# Nanobody substitutions against the EXLDI protein

The target is the EXLDI protein from Mycobacteriales.

Target sequence: MPNKTIYVADEDLPVLERAQQVAGGTISGAIIAALRDYVRAADYRDAGYEEVVVRDGPDGVRRKRFFGRPLADETEFDDETGNATERAIYEGRTGRIVLAVHHVDWEKFPIRRDRKPTGNWFKDLTGISSVRSLFTADLPDWGDYEVHVVDTVDELKDLVPQRLLERAIAAVRPDIEDLDV

Starting nanobody, numbered sequentially along the chain: QVQLQESGGGLVQAGGSLRLSCTTSGFTSGPYIISWFRQAPGEEREFVGAIKGPGGRTDYADSVKGRFTISRDNAKNTFYLQMNSLKTEDTAVYYCAKEEMIFLYRTPKLTIYWGQGTQVTVSS

Predicted structure:
Amino acid sequence: MPNKTIYVADEDLPVLERAQQVAGGTISGAIIAALRDYVRAADYRDAGYEEVVVRDGPDGVRRKRFFGRPLADETEFDDETGNATERAIYEGRTGRIVLAVHHVDWEKFPIRRDRKPTGNWFKDLTGISSVRSLFTADLPDWGDYEVHVVDTVDELKDLVPQRLLERAIAAVRPDIEDLDV
Amino acid sequence: QVQLQESGGGLVQAGGSLRLSCTTSGFTSGPYIISWFRQAPGEEREFVGAIKGPGGRTDYADSVKGRFTISRDNAKNTFYLQMNSLKTEDTAVYYCAKEEMIFLYRTPKLTIYWGQGTQVTVSS
Repeated sequence: MPNKTIYVADEDLPVLERAQQVAGGTISGAIIAALRDYVRAADYRDAGYEEVVVRDGPDGVRRKRFFGRPLADETEFDDETGNATERAIYEGRTGRIVLAVHHVDWEKFPIRRDRKPTGNWFKDLTGISSVRSLFTADLPDWGDYEVHVVDTVDELKDLVPQRLLERAIAAVRPDIEDLDV
Repeated sequence: QVQLQESGGGLVQAGGSLRLSCTTSGFTSGPYIISWFRQAPGEEREFVGAIKGPGGRTDYADSVKGRFTISRDNAKNTFYLQMNSLKTEDTAVYYCAKEEMIFLYRTPKLTIYWGQGTQVTVSS
């Protein structure tokens, strides 16, 4: 069995020790597990798929993860109540389609008494990962979440508005003409 | 860019009344919260009250309930804090803040903006 040696700087030793604790095994086992995850994620990224985490159930207490790419999304607002329905459609790595729905109930959004000035705390929207949009925003958790997995985008026809369905279909099978410029 | 401007501060005798205004420069598309906070010298900024839009629901700190009322101009981007039965302990710099939900690149973001503050001084 071949031995491999890596250099570990002193400041990095706590990372290895923590990884061993989390893995419940050897340093070698923890390293190999992390490398397998890293390579798998890189291979999906090279194919244009990213890790997506979506929420499910009342107040979104359940989380589900897959590798996917965004196809389309839309938010419907009700200006009178402040309620909203967010819908996001993804294509997973197996070709299956994921619909994530968030029903935002504005009445459940609390007035926070502990707000502070935001001068040095600044969150920028990256637009790079739906995982970030679900984890990194200061968005309230209030409301209900749904996750639907279907085999084809056409199966969403009774679950999403027609306009959103058409955008998702176009994203699955884009009609792209190369311009010679 | 949302900008907030408070006005209406000044000196008033205890038992008197004062109305503060908070004018926002930007249009809000979606739900928001307008809050009033105050800060006396040497103290932390403290919550006074808030109004949620569009539903108009309000909340107040116990120390001001029954004396302070938050309202909105129907056609406008102006919010009011009506302060009645003022006490010397109400002396502070009053700030308005606006929280709004915006969607940028399919990511929802809760953003808060602060005004510069207006001084309220209640003399005995």

All structures and effects of sequence changes here are computed predictions, not measurements.

## Mutant 1: K52I/F103W

The K52I/F103W variant is predicted to bind less tightly than the starting design, which remains the reference. In CDR2, K52 hydrogen-bonds to the backbone of target W106 and F109, which isoleucine's side chain cannot do. In CDR3, F103 rests on target T75 and E86, where tryptophan may be too large. The mutant has no reliable pose, so both explanations are inferences.

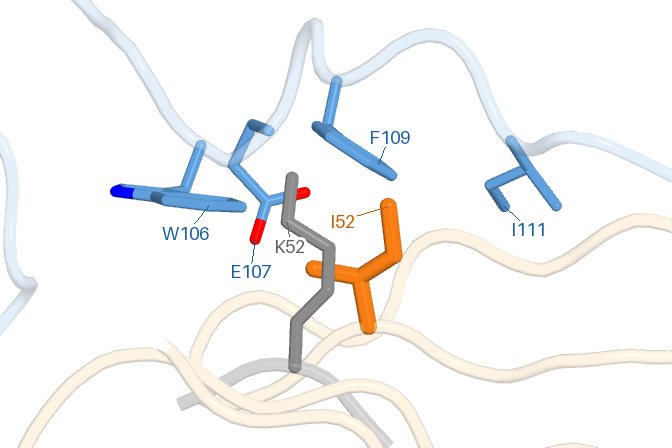
K52I, with the old side chain gray, the new one orange, and target W106, E107, F109 and I111 blue. In every panel, a dashed line is a polar contact in that particular model; the text goes by what most predictions agree on, which may be fewer bonds.

## Mutant 2: T58N/D59W

With T58N/D59W, predicted affinity falls. In CDR2, T58 only grazes target I111, whereas D59 forms a salt bridge with target R113. Losing that charge pair is the likelier cost, though the new complex is too uncertain to inspect.

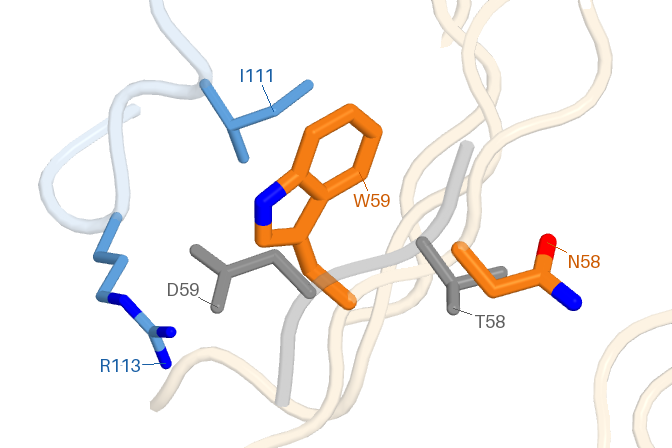
T58N/D59W beside target I111 and R113.

## Mutant 3: T107G/I112T

T107G/I112T in CDR3 is expected to leave affinity about intact, and the reference stays. Glycine gives up contact with target L125, and threonine hardly reaches target R115. As the binder shifts, its R106 loses a salt bridge to target D73 while its E99 gains one to target R112, so losses and gains may cancel.

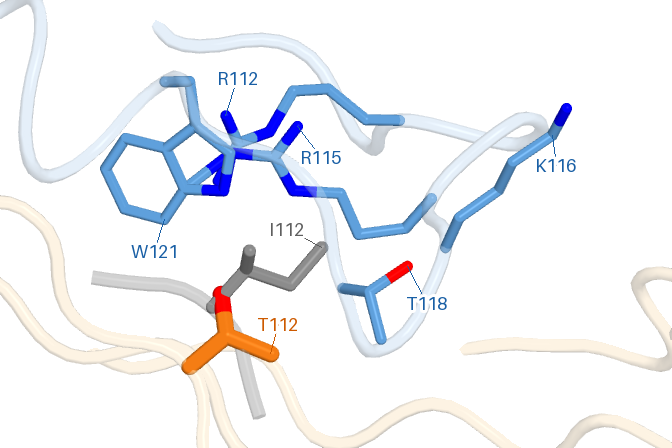
I112T among target R112, R115, K116 and W121.

## Mutant 4: G53Y/T111Y

For G53Y/T111Y, computed binding strength grows, and this becomes the reference. CDR3 position 111 had no stable contact, but tyrosine reaches target R132 and L134. In CDR2, position 53 loses its backbone hydrogen bond to target W106, and neighboring P54 gains one. The shifted pose also brings binder M101 onto target F109. Added packing plausibly helps, though neither substitution can be credited alone.

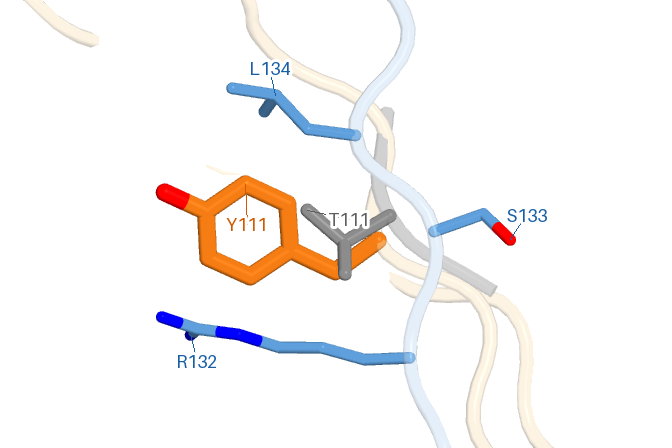
T111Y with target R132, S133 and L134.

## Mutant 5: K52V/M101Y/I112N

Once K52V/M101Y/I112N is introduced, the modelled interaction weakens sharply, leaving no dependable pose. Valine lacks the amine that lets K52 hydrogen-bond to the backbone of target W106, E107 and F109. Tyrosine adds bulk where M101 met target F109, and polar asparagine replaces an isoleucine lying against target R115 and F135. Any of these could contribute.

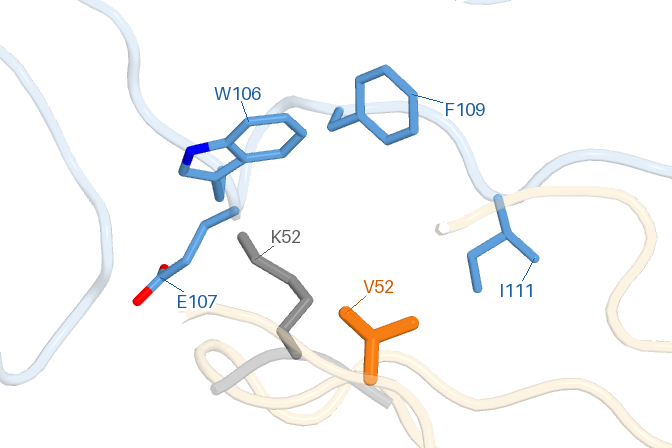
K52V with target W106, E107, F109 and I111.

## Mutant 6: K52F/R106T/L110R

The K52F/R106T/L110R variant is predicted to bind far less tightly than the reference. Binder R106 only brushed target Y90, but L110 packed against target F109 and F135, and phenylalanine cannot replace K52's hydrogen bonds. The new pose is uncertain. Removal of K52, shared with mutants 1 and 5, is a reasonable suspect.

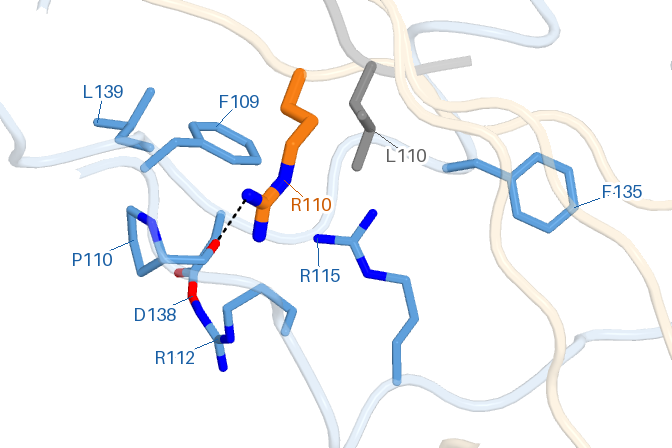
L110R near target F109, R112, R115 and F135.

## Mutant 7: P31N/R57F

With P31N/R57F, predicted affinity falls steeply. P31 in CDR1 sits against target W106, and R57 in CDR2 hydrogen-bonds to the backbone of target E107. Asparagine lacks proline's rigid nonpolar ring, and phenylalanine's side chain donates no hydrogen bond. Either could matter, and no trustworthy pose distinguishes them.

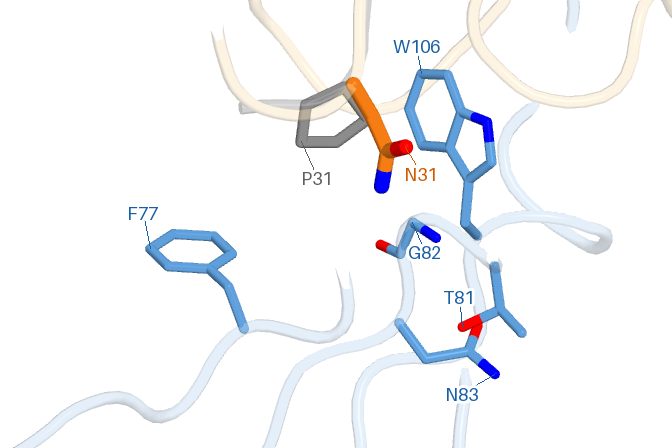
P31N laid onto the earlier design's pose, with target F77, T81, G82 and W106.

## Mutant 8: L104G/L110R/I112V

L104G/L110R/I112V is expected to raise affinity and becomes the reference. L104 had no lasting contact, whereas G104 makes a backbone hydrogen bond to target E86. In the shifted pose, binder Y105 gains packing against target V54 and E86 and a hydrogen bond to the backbone of target R55. Glycine's flexibility may let CDR3 settle onto these strands, although its effect is not isolated. Positions 110 and 112 trade target F135 for W121, and the gain comes despite R110 lying near the like-charged target R112.

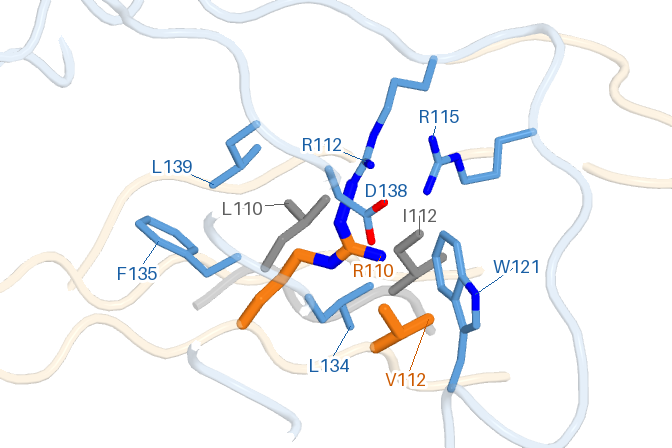
L110R/I112V with target R112, R115, W121 and F135.

## Mutant 9: D59E/Y105W

For D59E/Y105W, computed binding strength shrinks. E59 keeps the salt bridge to target R113, which points suspicion toward position 105. Tryptophan stays on target E86, A88 and H102 but loses V54, Y145 and the R55 hydrogen bond. Binder R106 also leaves target A88 and Y90, suggesting that the larger ring unsettles its neighbor.

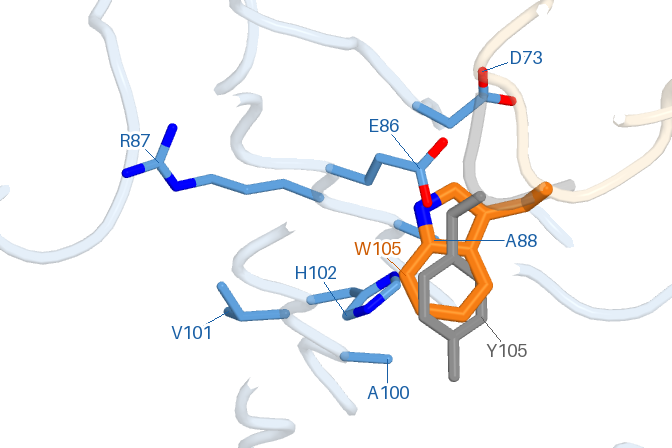
Y105W with target E86, R87, A88, A100 and H102.

## Mutant 10: D59A/Y105W

Once D59A/Y105W is introduced, the predicted interaction weakens. Alanine still touches target I111 and R113 but cannot form the salt bridge. W105 gains a hydrogen bond to target Y90, yet binder R106 again loses its packing on target A88 and Y90. The repeat suggests that tryptophan fits position 105 less well than tyrosine.

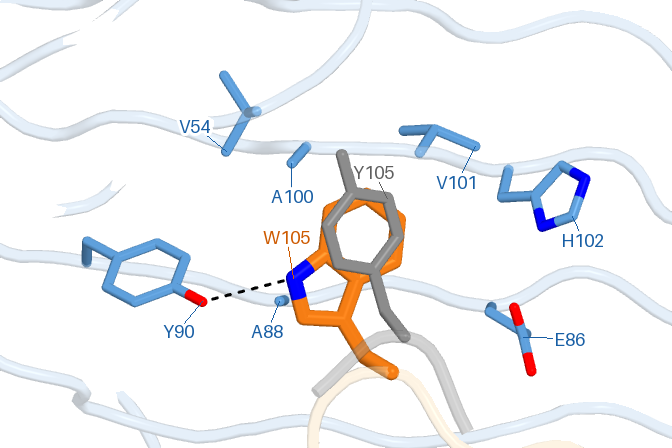
Y105W with target V54, E86, A88, Y90 and H102.

## Mutant 11: S29F/R57Q/Y105H

The S29F/R57Q/Y105H variant is predicted to bind less tightly than the reference. Positions 29 and 57 make only glancing contacts before and after. Y105 spanned a broad target patch including E86, A100 and H102, of which histidine retains only A88. The smaller, more polar ring probably covers this surface poorly.

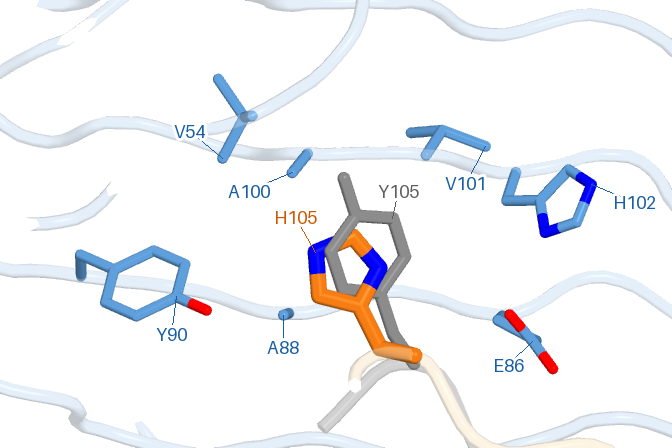
Y105H with target V54, E86, A88, A100 and H102.

## Mutant 12: I33Y/R106L/Y111I

With I33Y/R106L/Y111I, modelled affinity falls. Leucine keeps contact with target A88 and Y90 but loses P70 and the salt bridge to D73. Position 33 in CDR1 leaves target W106 while gaining a hydrogen bond to the backbone of target R112, and position 111 nearly loses target L125. The cost may be spread across all three.

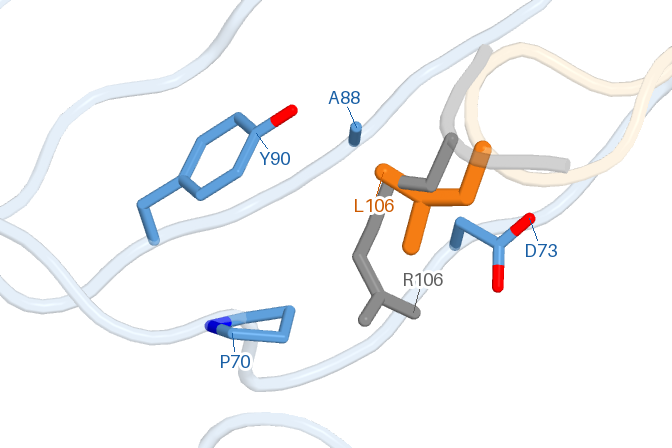
R106L with target P70, D73, A88 and Y90.

## Mutant 13: P31E/K109L/R110W

P31E/K109L/R110W is expected to lower affinity greatly. Position 109 has no consistent contact either way. W110 removes a like-charge pairing and packs against target W106 and F109, which looks favorable. However, E31 loses target F77 and puts a charge beside target W106, while the pose moves binder Y105 off target V54. These changes may outweigh the new packing.

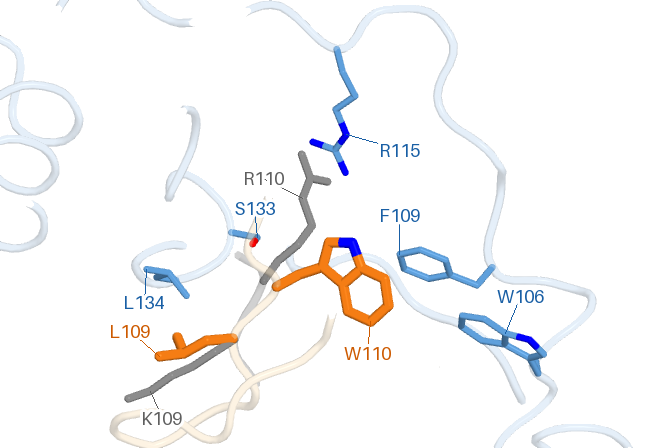
K109L/R110W, with the old binder laid onto the new pose, near target W106, F109 and R115.

## Mutant 14: K52G/Y105L/P108Y

For K52G/Y105L/P108Y, predicted binding strength shrinks drastically. Glycine loses K52's hydrogen bonds, and L105 holds only target A88. The binder shifts, and its D59 and Y60 lose their bonds to target R113. New contacts from Y108 to target F109, A137, L139 and P140 apparently cannot compensate.

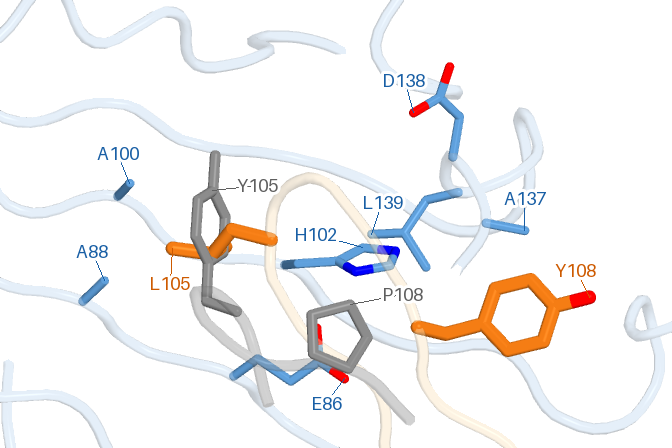
Y105L/P108Y with target E86, A88, H102, A137 and L139.

## Mutant 15: G104H/R110D

Once G104H/R110D is introduced, the computed interaction weakens severely, and the binder cannot be placed with confidence. Aspartate should relieve repulsion from target R112, so that contact does not explain the result. Histidine may disfavor the backbone shape that lets G104 bond to target E86, but the two effects cannot be separated.

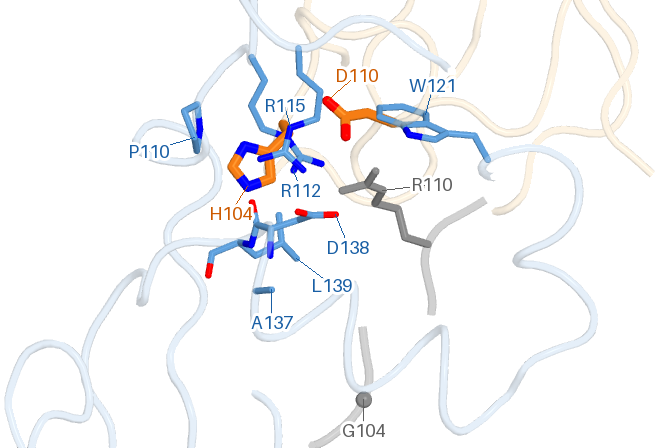
G104H/R110D laid onto the earlier design's pose, with target R112, R115, W121 and D138.

## Mutant 16: A50L/P54Y

The A50L/P54Y variant is predicted to bind far less tightly than the reference. Local contacts do not show why: L50 still meets target I111, and Y54 keeps proline's partners while adding target F77 and D79. Extra CDR2 bulk may instead displace the binder, since its Y105 loses target V54 and V101 and its R106 loses target A88.

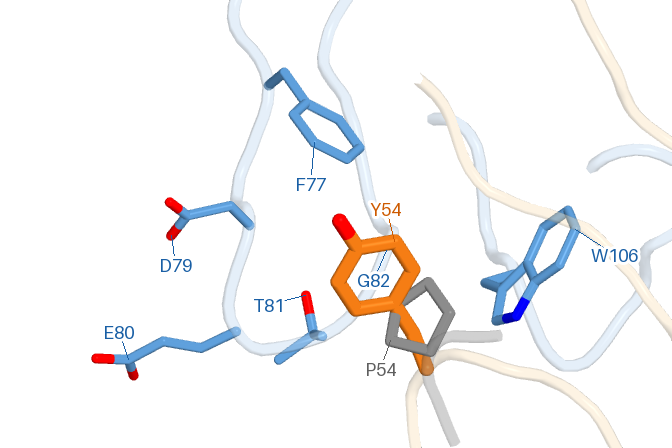
P54Y with target F77, D79, E80, T81, G82 and W106.

## Mutant 17: R106W/V112I

With R106W/V112I, predicted affinity rises, making this the reference. Binder W106 gives up arginine's salt bridge but covers target P70, A72, D73, A88 and Y90. It also hydrogen-bonds to Y90 and, through its backbone, to D73. A broad aromatic ring plausibly suits this largely nonpolar patch. Binder I112 loses valine's contact with target W121, and binder Y105 leaves target V54, R55 and V101. Tryptophan is therefore the likelier source of the gain, though it is not tested alone.

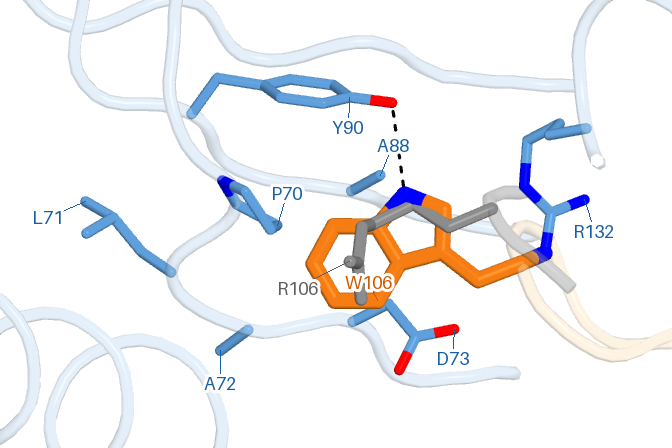
R106W with target P70, A72, D73, A88 and Y90.

## Mutant 18: P108R/I112V

P108R/I112V is expected to leave affinity about unchanged and is not carried forward. Unlike proline, R108 engages the target, with a salt bridge to E86, a hydrogen bond to H102 and packing against L139. Position 112 has no firm contact either way. Binder R57 and D62 lose bonds to target F109 and R113, respectively, perhaps offsetting the gain.

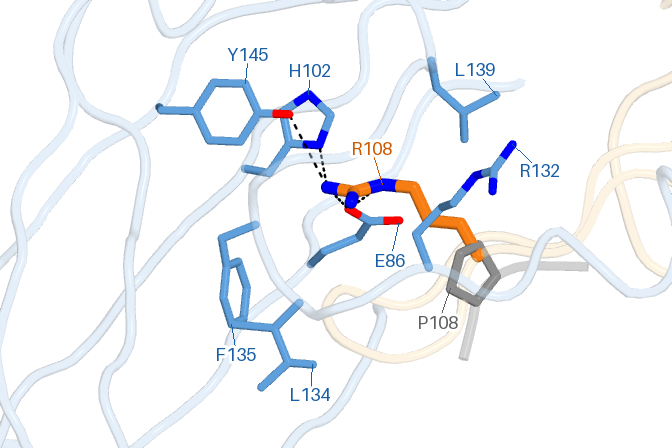
P108R with target E86, H102 and L139.

## Final design and interface preferences

Mutant 17 is the best overall, with a confidently modelled interface and far stronger predicted binding than the start. It carries G53Y/L104G/R106W/L110R/T111Y, with position 112 back at isoleucine.

Final sequence: QVQLQESGGGLVQAGGSLRLSCTTSGFTSGPYIISWFRQAPGEEREFVGAIKYPGGRTDYADSVKGRFTISRDNAKNTFYLQMNSLKTEDTAVYYCAKEEMIFGYWTPKRYIYWGQGTQVTVSS

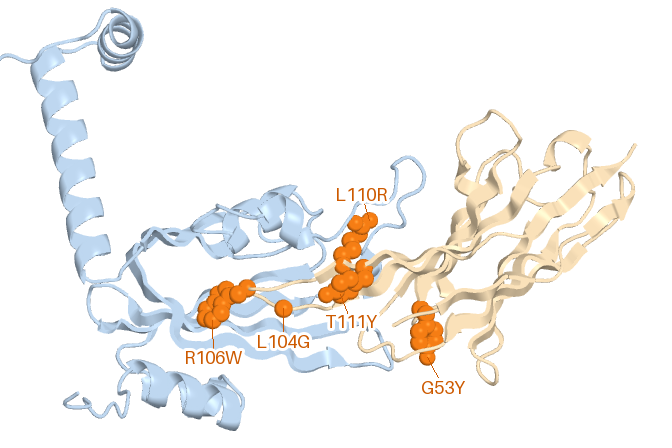
The final complex, with the target pale blue, the binder pale orange and side chains that differ from the start as orange spheres.

Because every mutant combines substitutions, preferences at single positions are inferences. Against the target's strands, the predictions favor a CDR3 with aromatic F103, flexible G104, tyrosine at 105 and tryptophan at 106.

Along the target stretch from W106 to R113, they favor a lysine at binder position 52 to donate hydrogen bonds to the backbone, and acidic side chains at 59 and 99 to pair with target R113 and R112. Nonpolar binder residues P31, I33, F47, A50 and M101 supply packing around target W106, F109 and I111.

The predictions disfavor variants that replace binder K52, P31 or G104, exchange Y105 for tryptophan, histidine or leucine, or enlarge A50 and P54 together. Position 112 appears more tolerant. Overall, they favor added contacts that keep CDR2 and CDR3 seated at the same time.